User: The target is 8-oxo-dGTP diphosphatase from Actinomyces: MLETRRARPGRLVVAAAVLDRLPNAAKTDADRASTAFSPATAPQSAATPDLSPTHAAPRTLLCAARSYPAEHAGQYEFPGGKVEPGETPTAALMRELAEELNLRVRLGAEVLPSPDLAVPPTRAVMPPGAPPGGNRCSDRVANGHVQTGAEAAVAAFPGDDRPAWPAMHGYRMRVWLAEPVGTPPHLGDAHAALRWVPLDEVGALPWLPADRPILEAIRCLLAHTR

The starting minibinder has 80 residues: MLSKEEKLDALRKIYRRIDNAIVEFFQSEKNRVLKLFPDSMSEEEREEVEDIFNDMMQAAQDLLDALFVFLLKKIEKEGQ

The two are predicted to dock like this:
């Protein structure tokens, strides 16, 4: 039996896989638009003998090398950061991209881990002979004592049980596809380099080890939506 | 007296400063511990130490978040 208590599920961080353009995968919603399309409008606009979907296919990924910490400096990552209290995950992501890269984006699909790659919530099981007091009723004695910090933190972050990737420091990470809107990204203090790299070449970069499975999932996702 | 917006801005700067210090402190102390056993720690043992330090770090961050939420609510009530 373990002598130490395991902590709660890891804190949520968010990141973006910023493509030069999002894939043209609106087919799922449009295909399900059995309820939405007015026959009088959709066919004529969609039927203009226009454009091959291949013209919208993403070709490059924005790859960002870390500045910090020293042991990871120069390793590539998906830009993003921690969710702060009072933010939704996507609001935090938009804020982080603006702060780190001066970048506004349109978010696309979330890149979900398969069940075998996802980080499940970690629920500590008190070992037999558990430490005195635990965090049960005695921890919450009502005598003027504010609820424990752990309970307040749970209330501030009411739980994100969505599938997530493992990340540095034991964090849980959720990743979205994105494309730039407006000005190009600018190098900030968080990153030592920014590069637009062809999707078939991104694997050669020195990625953070935790990000490699995410990169592979993105490449597979994009190959299927071609 | 500081305005509501000035208090919020100052509070977020304090929050980020403390959060960054928490991360740096626990990662630094983890590395100090691992350096005590350069040749005698298995991969499994190293992962256990890392997991424990990550848990402690995130527990401290949870307490910081709780303080931040409490103070945000106080500022909102004062600015009513």
């Amino acid at each position: 039996m373990l002598e130490t208590r395991r902590a709660r599920p890891g804190r949520l961080v968010v990141a973006a896989a910023v493509l030069d353009r999002l894939p043209n995968a609106a087919k799922t919603d449009a295909d399900r638009a059995s309820t939405a399309f007015s026959p009088a409008t959709a066919p004529q606009s969609a039927a203009t003998p226009d454009l091959s979907p291949t013209h919208a296919a993403p070709r490059t990924l924005l790859c960002a090398a870390r500045s910090y910490p020293a042991e990871h400096a120069g390793q590539y990552e998906f830009p993003g950061g921690k969710v702060e209290p009072g933010e939704t995950p996507t609001a935090a992501l938009m804020r982080e991209l603006a702060e780190e890269l001066n970048l506004r984006v349109r978010l696309g699909a979330e890149v979900l881990p398969s069940p075998d790659l996802a980080v499940p919530p970690t629920r500590a099981v008190m070992p037999p002979g558990a430490p005195p007091g635990g965090n049960r009723c005695s921890d919450r004695v009502a005598n003027g004592h504010v609820q424990t910090g752990a309970e307040a933190a749970v209330a501030a972050f009411p739980g994100d049980d969505r599938p997530a990737w493992p990340a540095m420091h034991g964090y849980r990470m959720r990743v979205w596809l994105a494309e730039p809107v407006g000005t190009p990204p600018h190098l900030g203090d968080a990153h030592a380099a920014l590069r637009w790299v062809p999707l078939d070449e991104v694997g050669a970069l020195p990625w953070l080890p935790a990000d490699r499975p995410i990169l592979e999932a993105i490449r597979c996702l994009l190959a299927h939506t071609r | 007296m500081l305005s509501k917006e000035e208090k919020l801005d100052a509070l977020r700067k304090i929050y980020r400063r403390i959060d960054n210090a928490i991360v740096e402190f626990f990662q630094s102390e983890k590395n100090r511990v691992l350096k005590l056993f350069p040749d005698s720690m298995s991969e499994e043992e190293r992962e256990e130490v890392e997991d424990i330090f990550n848990d402690m770090m995130q527990a401290a961050q949870d307490l910081l978040d709780a303080l931040f939420v409490f103070l945000l609510k106080k500022i909102e009530k004062e600015g009513q």

Where do they meet?

Advisor: Binder helix 1 faces the target's Lys82, Glu84 and Glu99, helix 2 lies against Arg11, Phe157 and Tyr171, and both reach Pro85 and His169. All structures and binding outcomes here are computational estimates, and none has been measured.

User: Binder Val23, in helix 1, grazes target Lys82, His169 and Tyr171, while Leu63, in helix 2, has no stable contact. Determine whether binding rises after V23E/L63E.

Advisor: Yes, predicted binding rises, and this becomes the working design. Glu23 forms a salt bridge with target Lys82, hydrogen-bonds to Tyr171 and rests against His169. Glu63 hydrogen-bonds to the backbone of target Gly149. Both acids find polar partners, so either could be responsible.

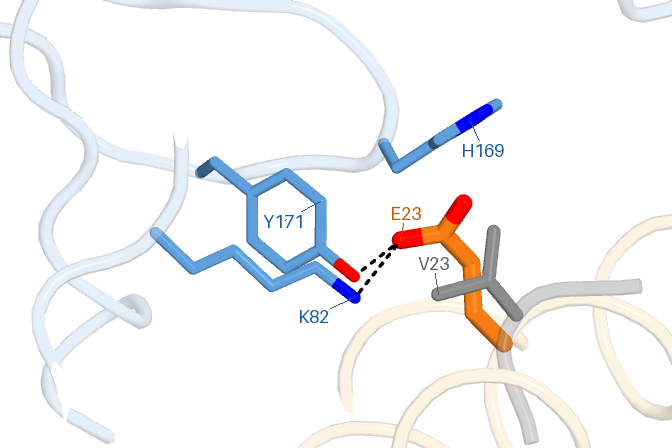
V23E is shown with the old side chain gray, the new one orange, and target Lys82, His169 and Tyr171 blue. Only one of the repeated predictions is pictured each time, with dashes for its possible hydrogen bonds; a bond that most other predictions lack is treated as absent in the text.

User: In binder helix 2, Gln61 hydrogen-bonds to target Tyr171 and Val69 touches target Ala156. Is Q61W/V69S predicted to improve on the working design?

Advisor: No, it is a large step backward. Trp61 lies against target Arg11 and Tyr171, and Ser69 keeps its neighbor, but binder Met57 loses target His169 and Tyr171. The bulky indole may disturb nearby packing, though serine could also contribute.

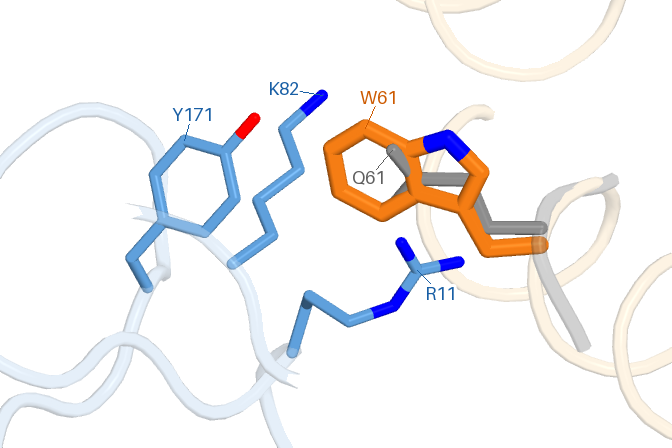
Q61W is shown with target Arg11, Lys82 and Tyr171.

User: In binder helix 2, Ile52 brushes target Met1 and Arg5, and Asp55 pairs with that arginine. Should I worry that I52F/D55G might wreck binding?

Advisor: No, predicted binding holds steady. Phe52 sits against target Arg5, perhaps offsetting the salt bridge that Gly55 cannot make.

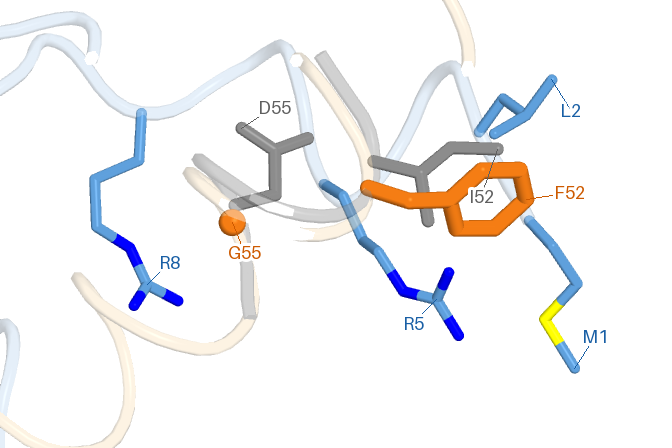
I52F/D55G is shown with target Met1, Leu2, Arg5 and Arg8.

User: Binder Glu23 engages target Lys82, His169 and Tyr171. Binder Gln58, in helix 2, touches target Gly10 and bonds to the His169 and Gly170 backbone. Is binding better after E23V/Q58H, or not?

Advisor: It is predicted to be worse. His58 keeps the bond to target His169 and contacts Arg11, Gly170 and Tyr171. Val23 gives up a salt bridge and a hydrogen bond, which plausibly explains the decline.

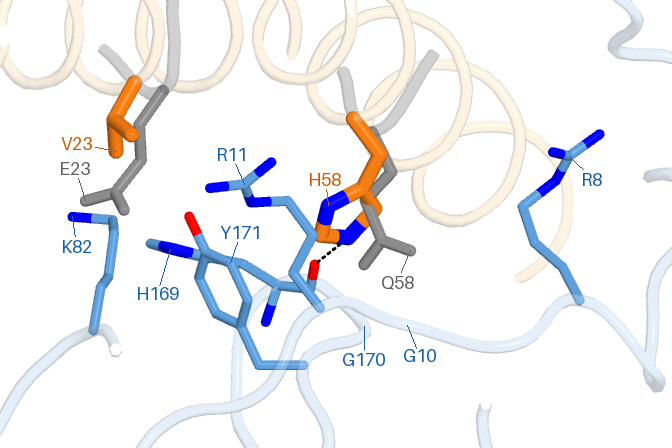
E23V/Q58H is shown with target Arg11, Lys82, His169, Gly170 and Tyr171.

User: Binder Asp65, in helix 2, pairs with target Arg11 and touches Pro85 and Phe157. Determine whether binding rises after E23V/D65E, which also removes the bridge to target Lys82.

Advisor: No, predicted binding falls sharply. Val23 again makes only glancing contact, while Glu65 keeps target Arg11 but leaves Pro85 and Phe157. The longer acid may fit poorly, compounding the loss of Glu23.

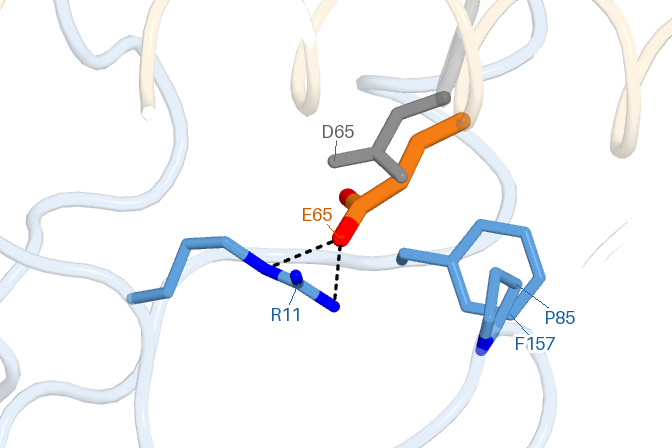
D65E is shown with target Arg11, Pro85 and Phe157.

User: In binder helix 1, Asp19 and Glu23 share target Lys82, and Asp19 also pairs with target Arg11. Binder Asp51, in helix 2, lacks a regular partner. Is D19L/E23D/D51Y a predicted improvement?

Advisor: No, it is roughly equal. Leu19 loses both salt bridges, Asp23 bonds to target Lys82, His169 and Tyr171, and Tyr51 bonds to target Arg6's backbone. The shorter acid seems adequate at 23 in this combination.

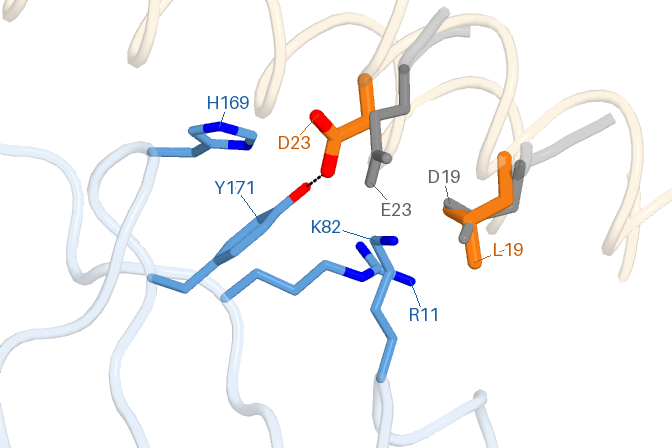
D19L/E23D is shown with target Arg11, Lys82, His169 and Tyr171.

User: Binder Asp62, in helix 2, forms a salt bridge with target Arg8. I'm worried D62E might harm binding. Should I be?

Advisor: No, it is expected to leave binding alone. Glu62 keeps the bridge, probably because the flexible arginine accommodates either length.

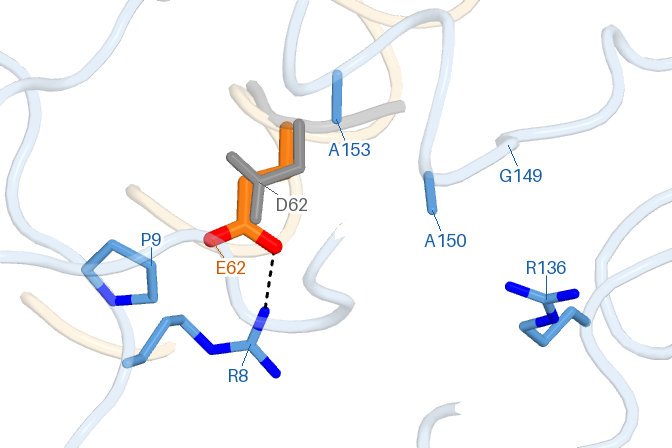
D62E is shown with target Arg8, Pro9, Arg136 and Ala153.

User: Binder Asp19 and Asp65 both pair with target Arg11, and Asp19 also with target Lys82. Is binding better after D19N/D65A, or not?

Advisor: Not better; the prediction is essentially unchanged. Asn19 only skims target Lys82, and Ala65 touches target Phe157. Binder Asn20 and Asp62 pick up target Lys82 and Arg11 respectively, which may compensate.

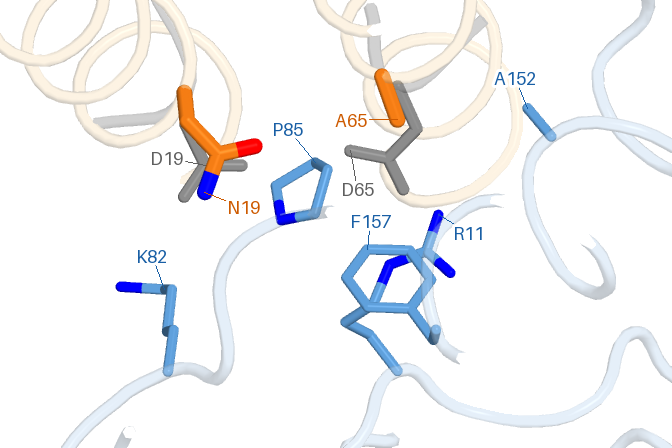
D19N/D65A is shown with target Arg11, Lys82, Pro85 and Phe157.

User: Binder Glu23, along with Asn54 and Gln58 in helix 2, contacts the target's stretch from His169 to Tyr171. Determine whether binding rises after E23L/N54S/Q58E.

Advisor: No, predicted binding drops steeply. The binder cannot be placed reliably, so its new contacts are unknown. Changing several polar groups around one patch may remove an anchor.

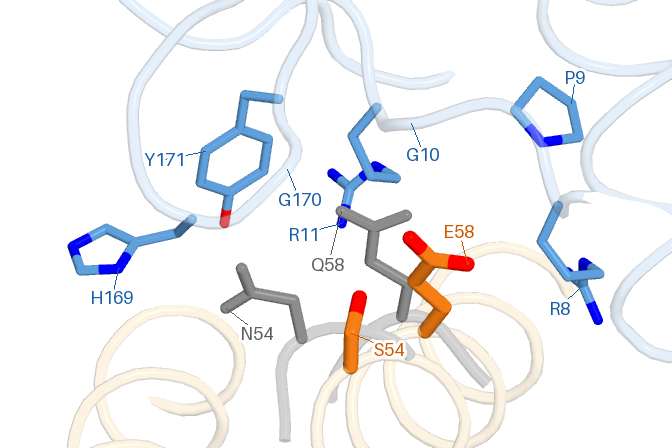
N54S/Q58E is shown with target Gly10, His169, Gly170 and Tyr171.

User: D65Q neutralizes the binder aspartate beside target Arg11, Pro85 and Phe157. Is it predicted to beat the working design?

Advisor: No, the two are about level. Gln65 retains only target Pro85, while binder Asn20 gains a bond to target Lys82. The salt bridge at 65 appears dispensable.

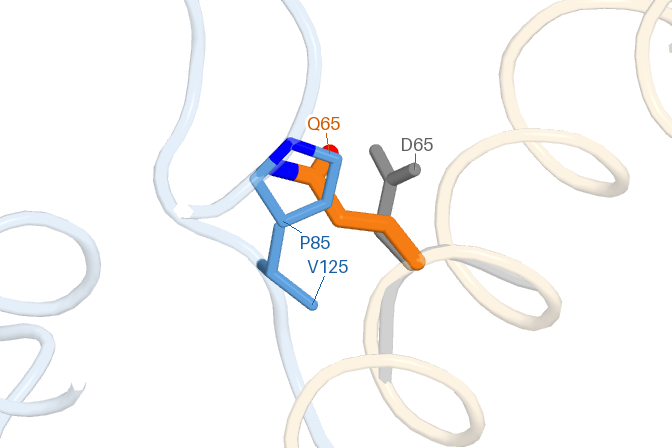
D65Q is shown with target Pro85 and Val125, with the old binder laid onto the new pose.

User: Binder Gln58 touches target Gly10 and bonds to the backbone of His169 and Gly170. Should I fear for binding with Q58H alone?

Advisor: No, it is predicted to enhance binding, and it joins the working design. His58 bonds to the target backbone at Arg8 and His169 and nestles against Arg8, Gly10, Gly170 and Tyr171. A flat, polar ring probably suits the surface those glycines leave open. This also points to E23V as the liability in E23V/Q58H.

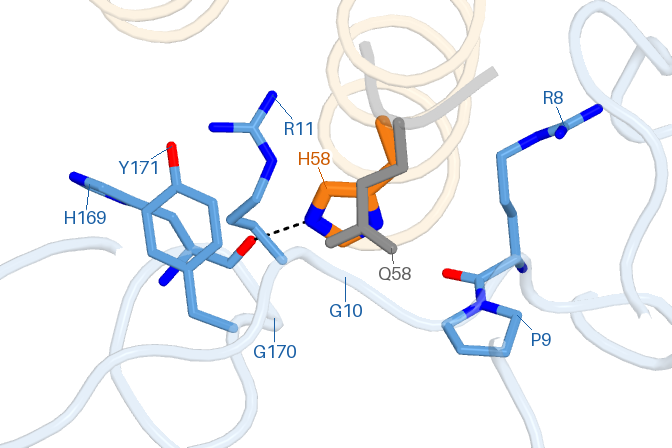
Q58H is shown with target Arg8, Gly10, His169, Gly170 and Tyr171.

User: Binder Tyr15, in helix 1, bonds to target Arg11 and covers Glu84 and Pro85. Binder Asn54 touches target His169, and Asp65 meets target Arg11 and Phe157. Is binding better after Y15K/N54D/D65E, or not?

Advisor: It is predicted to be much worse. Asp54 and Glu65 keep those partners, while Lys15 trades the ring's contacts for a salt bridge to target Glu84. Binder Arg16 loses its own bridge there, and His58 loses some contacts. Missing aromatic packing may matter, but no mutation is isolated.

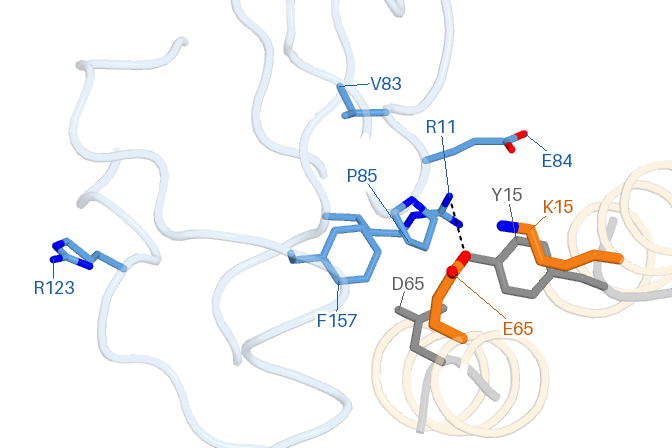
Y15K/D65E is shown with target Arg11, Glu84, Pro85 and Phe157.

User: Binder Leu11, in helix 1, and Leu64, in helix 2, make no lasting target contact. Determine whether binding rises after L11V/L64N.

Advisor: No, predicted binding stays flat, probably because neither replacement engages the target either.

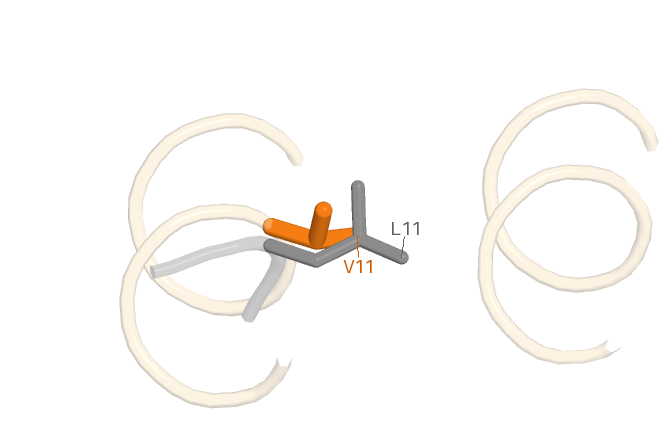
L11V is shown with no target residue near enough to draw.

User: Binder Gln27, in helix 1, hydrogen-bonds to target His169, while Gln61 bonds to target Tyr171 and touches Arg11. Is Q27I/Q61M a predicted improvement?

Advisor: No, it is roughly equal. Ile27 and Met61 pack against the same partners without those hydrogen bonds, and binder Lys30 now bonds to target His169. The gains and losses seem to cancel.

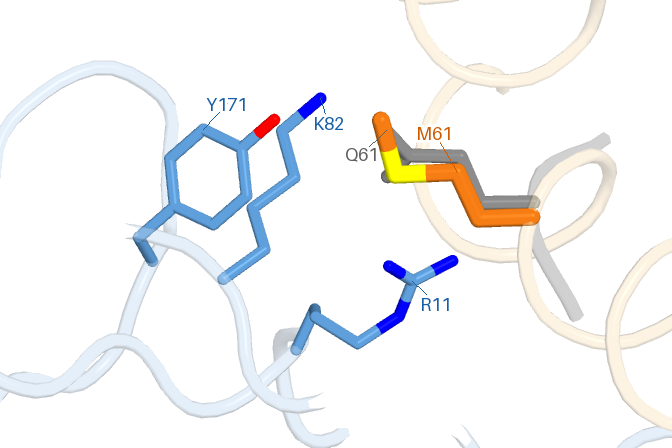
Q61M is shown with target Arg11, Lys82 and Tyr171.

User: Binder Arg16, in helix 1, bridges target Glu84 and Glu99 near the like-charged Arg95. Binder Ala59, in helix 2, touches target Arg8. Should R16N/A59I worry me?

Advisor: Yes, binding is predicted to worsen. Ile59 keeps target Arg8, but Asn16 scarcely reaches target Glu84, and binder Tyr15 and Asp19 lose contacts too. The likelier cause is that a short, neutral amide cannot span the two acids.

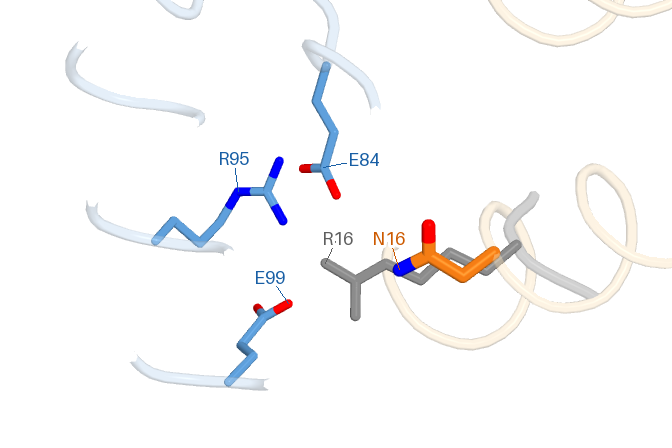
R16N is shown with target Glu84, Arg95 and Glu99.

User: Binder Phe68, in helix 2, rests on target Pro85, while Gln27 and Gln61 bond to target His169 and Tyr171 respectively. Is binding better after Q27I/Q61M/F68Y, or not?

Advisor: Better, yes, according to the prediction, and all three enter the working design. Ile27 and Met61 pack as before, Tyr68 stays on target Pro85, and binder Arg12 gains a salt bridge to target Glu87. Since Q27I/Q61M alone is neutral, F68Y appears to make the difference in this setting, although its own contacts do not show why.

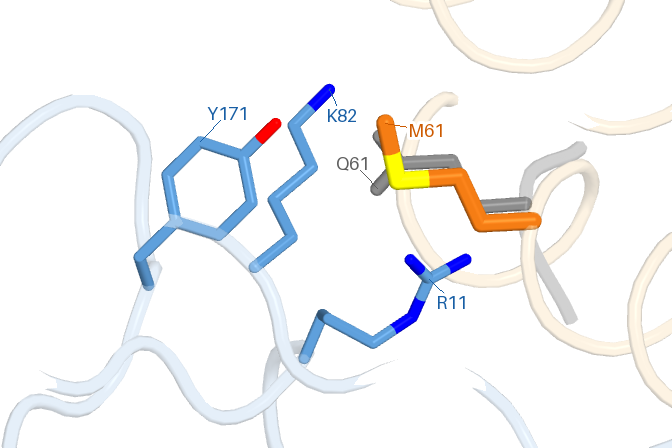
Q61M is shown with target Arg11, Lys82 and Tyr171.

User: In binder helix 2, Glu50 has no consistent partner, and Asp62 pairs with target Arg8 and touches Ala153. Determine whether binding rises after E50K/D62E.

Advisor: No, computed binding stays about the same. Lys50 finds no target partner and Glu62 preserves the bridge to target Arg8, so little of importance seems to change.

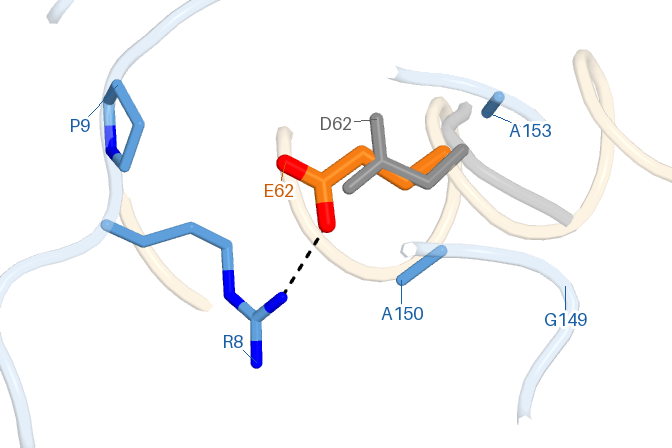
D62E is shown with target Arg8, Pro9 and Ala153.

User: Binder Asp51 only grazes target Arg5. Is D51A predicted to improve on the working design?

Advisor: No, they are comparable. Ala51 makes no persistent contact, suggesting that the aspartate contributes little.

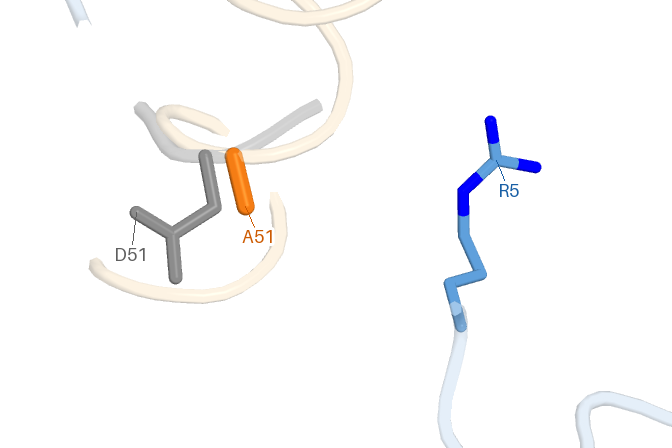
D51A is shown with target Arg5.

User: Which design comes out best overall?

Advisor: The one carrying V23E/Q27I/Q58H/Q61M/L63E/F68Y: MLSKEEKLDALRKIYRRIDNAIEEFFISEKNRVLKLFPDSMSEEEREEVEDIFNDMMHAAMDELDALYVFLLKKIEKEGQ

It is predicted to bind far better than the start, with a confidently modelled interface.

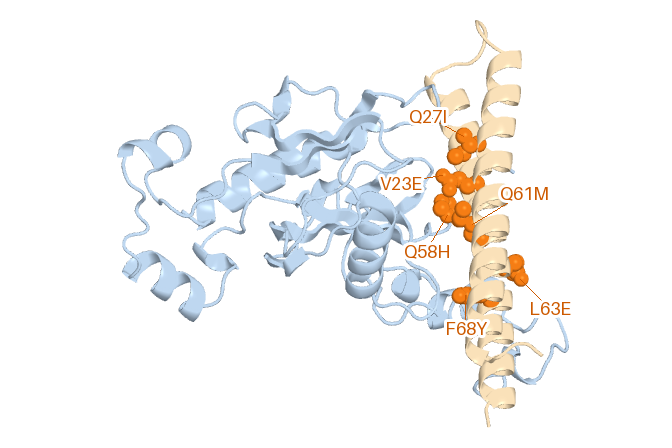
The final complex has the target pale blue and the binder pale orange, with side chains that differ from the start as orange spheres.

User: What does this target want from a binder?

Advisor: The predictions favor histidine at binder position 58, combining packing and backbone hydrogen bonds around target Gly10 and Gly170. They favor an acid at 23 for target Lys82 and Tyr171, and tyrosine at 68 over target Pro85, alongside binder Ile27 and Met61. Binder Glu63 ends up paired with target Arg140, though its separate value is unknown.

They also favor keeping binder Tyr15 against target Glu84 and Pro85, and binder Arg16 between target Glu84 and Glu99, on evidence from combined mutations. The binder's acids at 19, 55 and 65 look more replaceable, and 62 accepts either acid.

The predictions argue against a hydrophobic residue at 23, tryptophan at 61 and glutamate at 65, with the caveat that each of those losses involves other mutations too.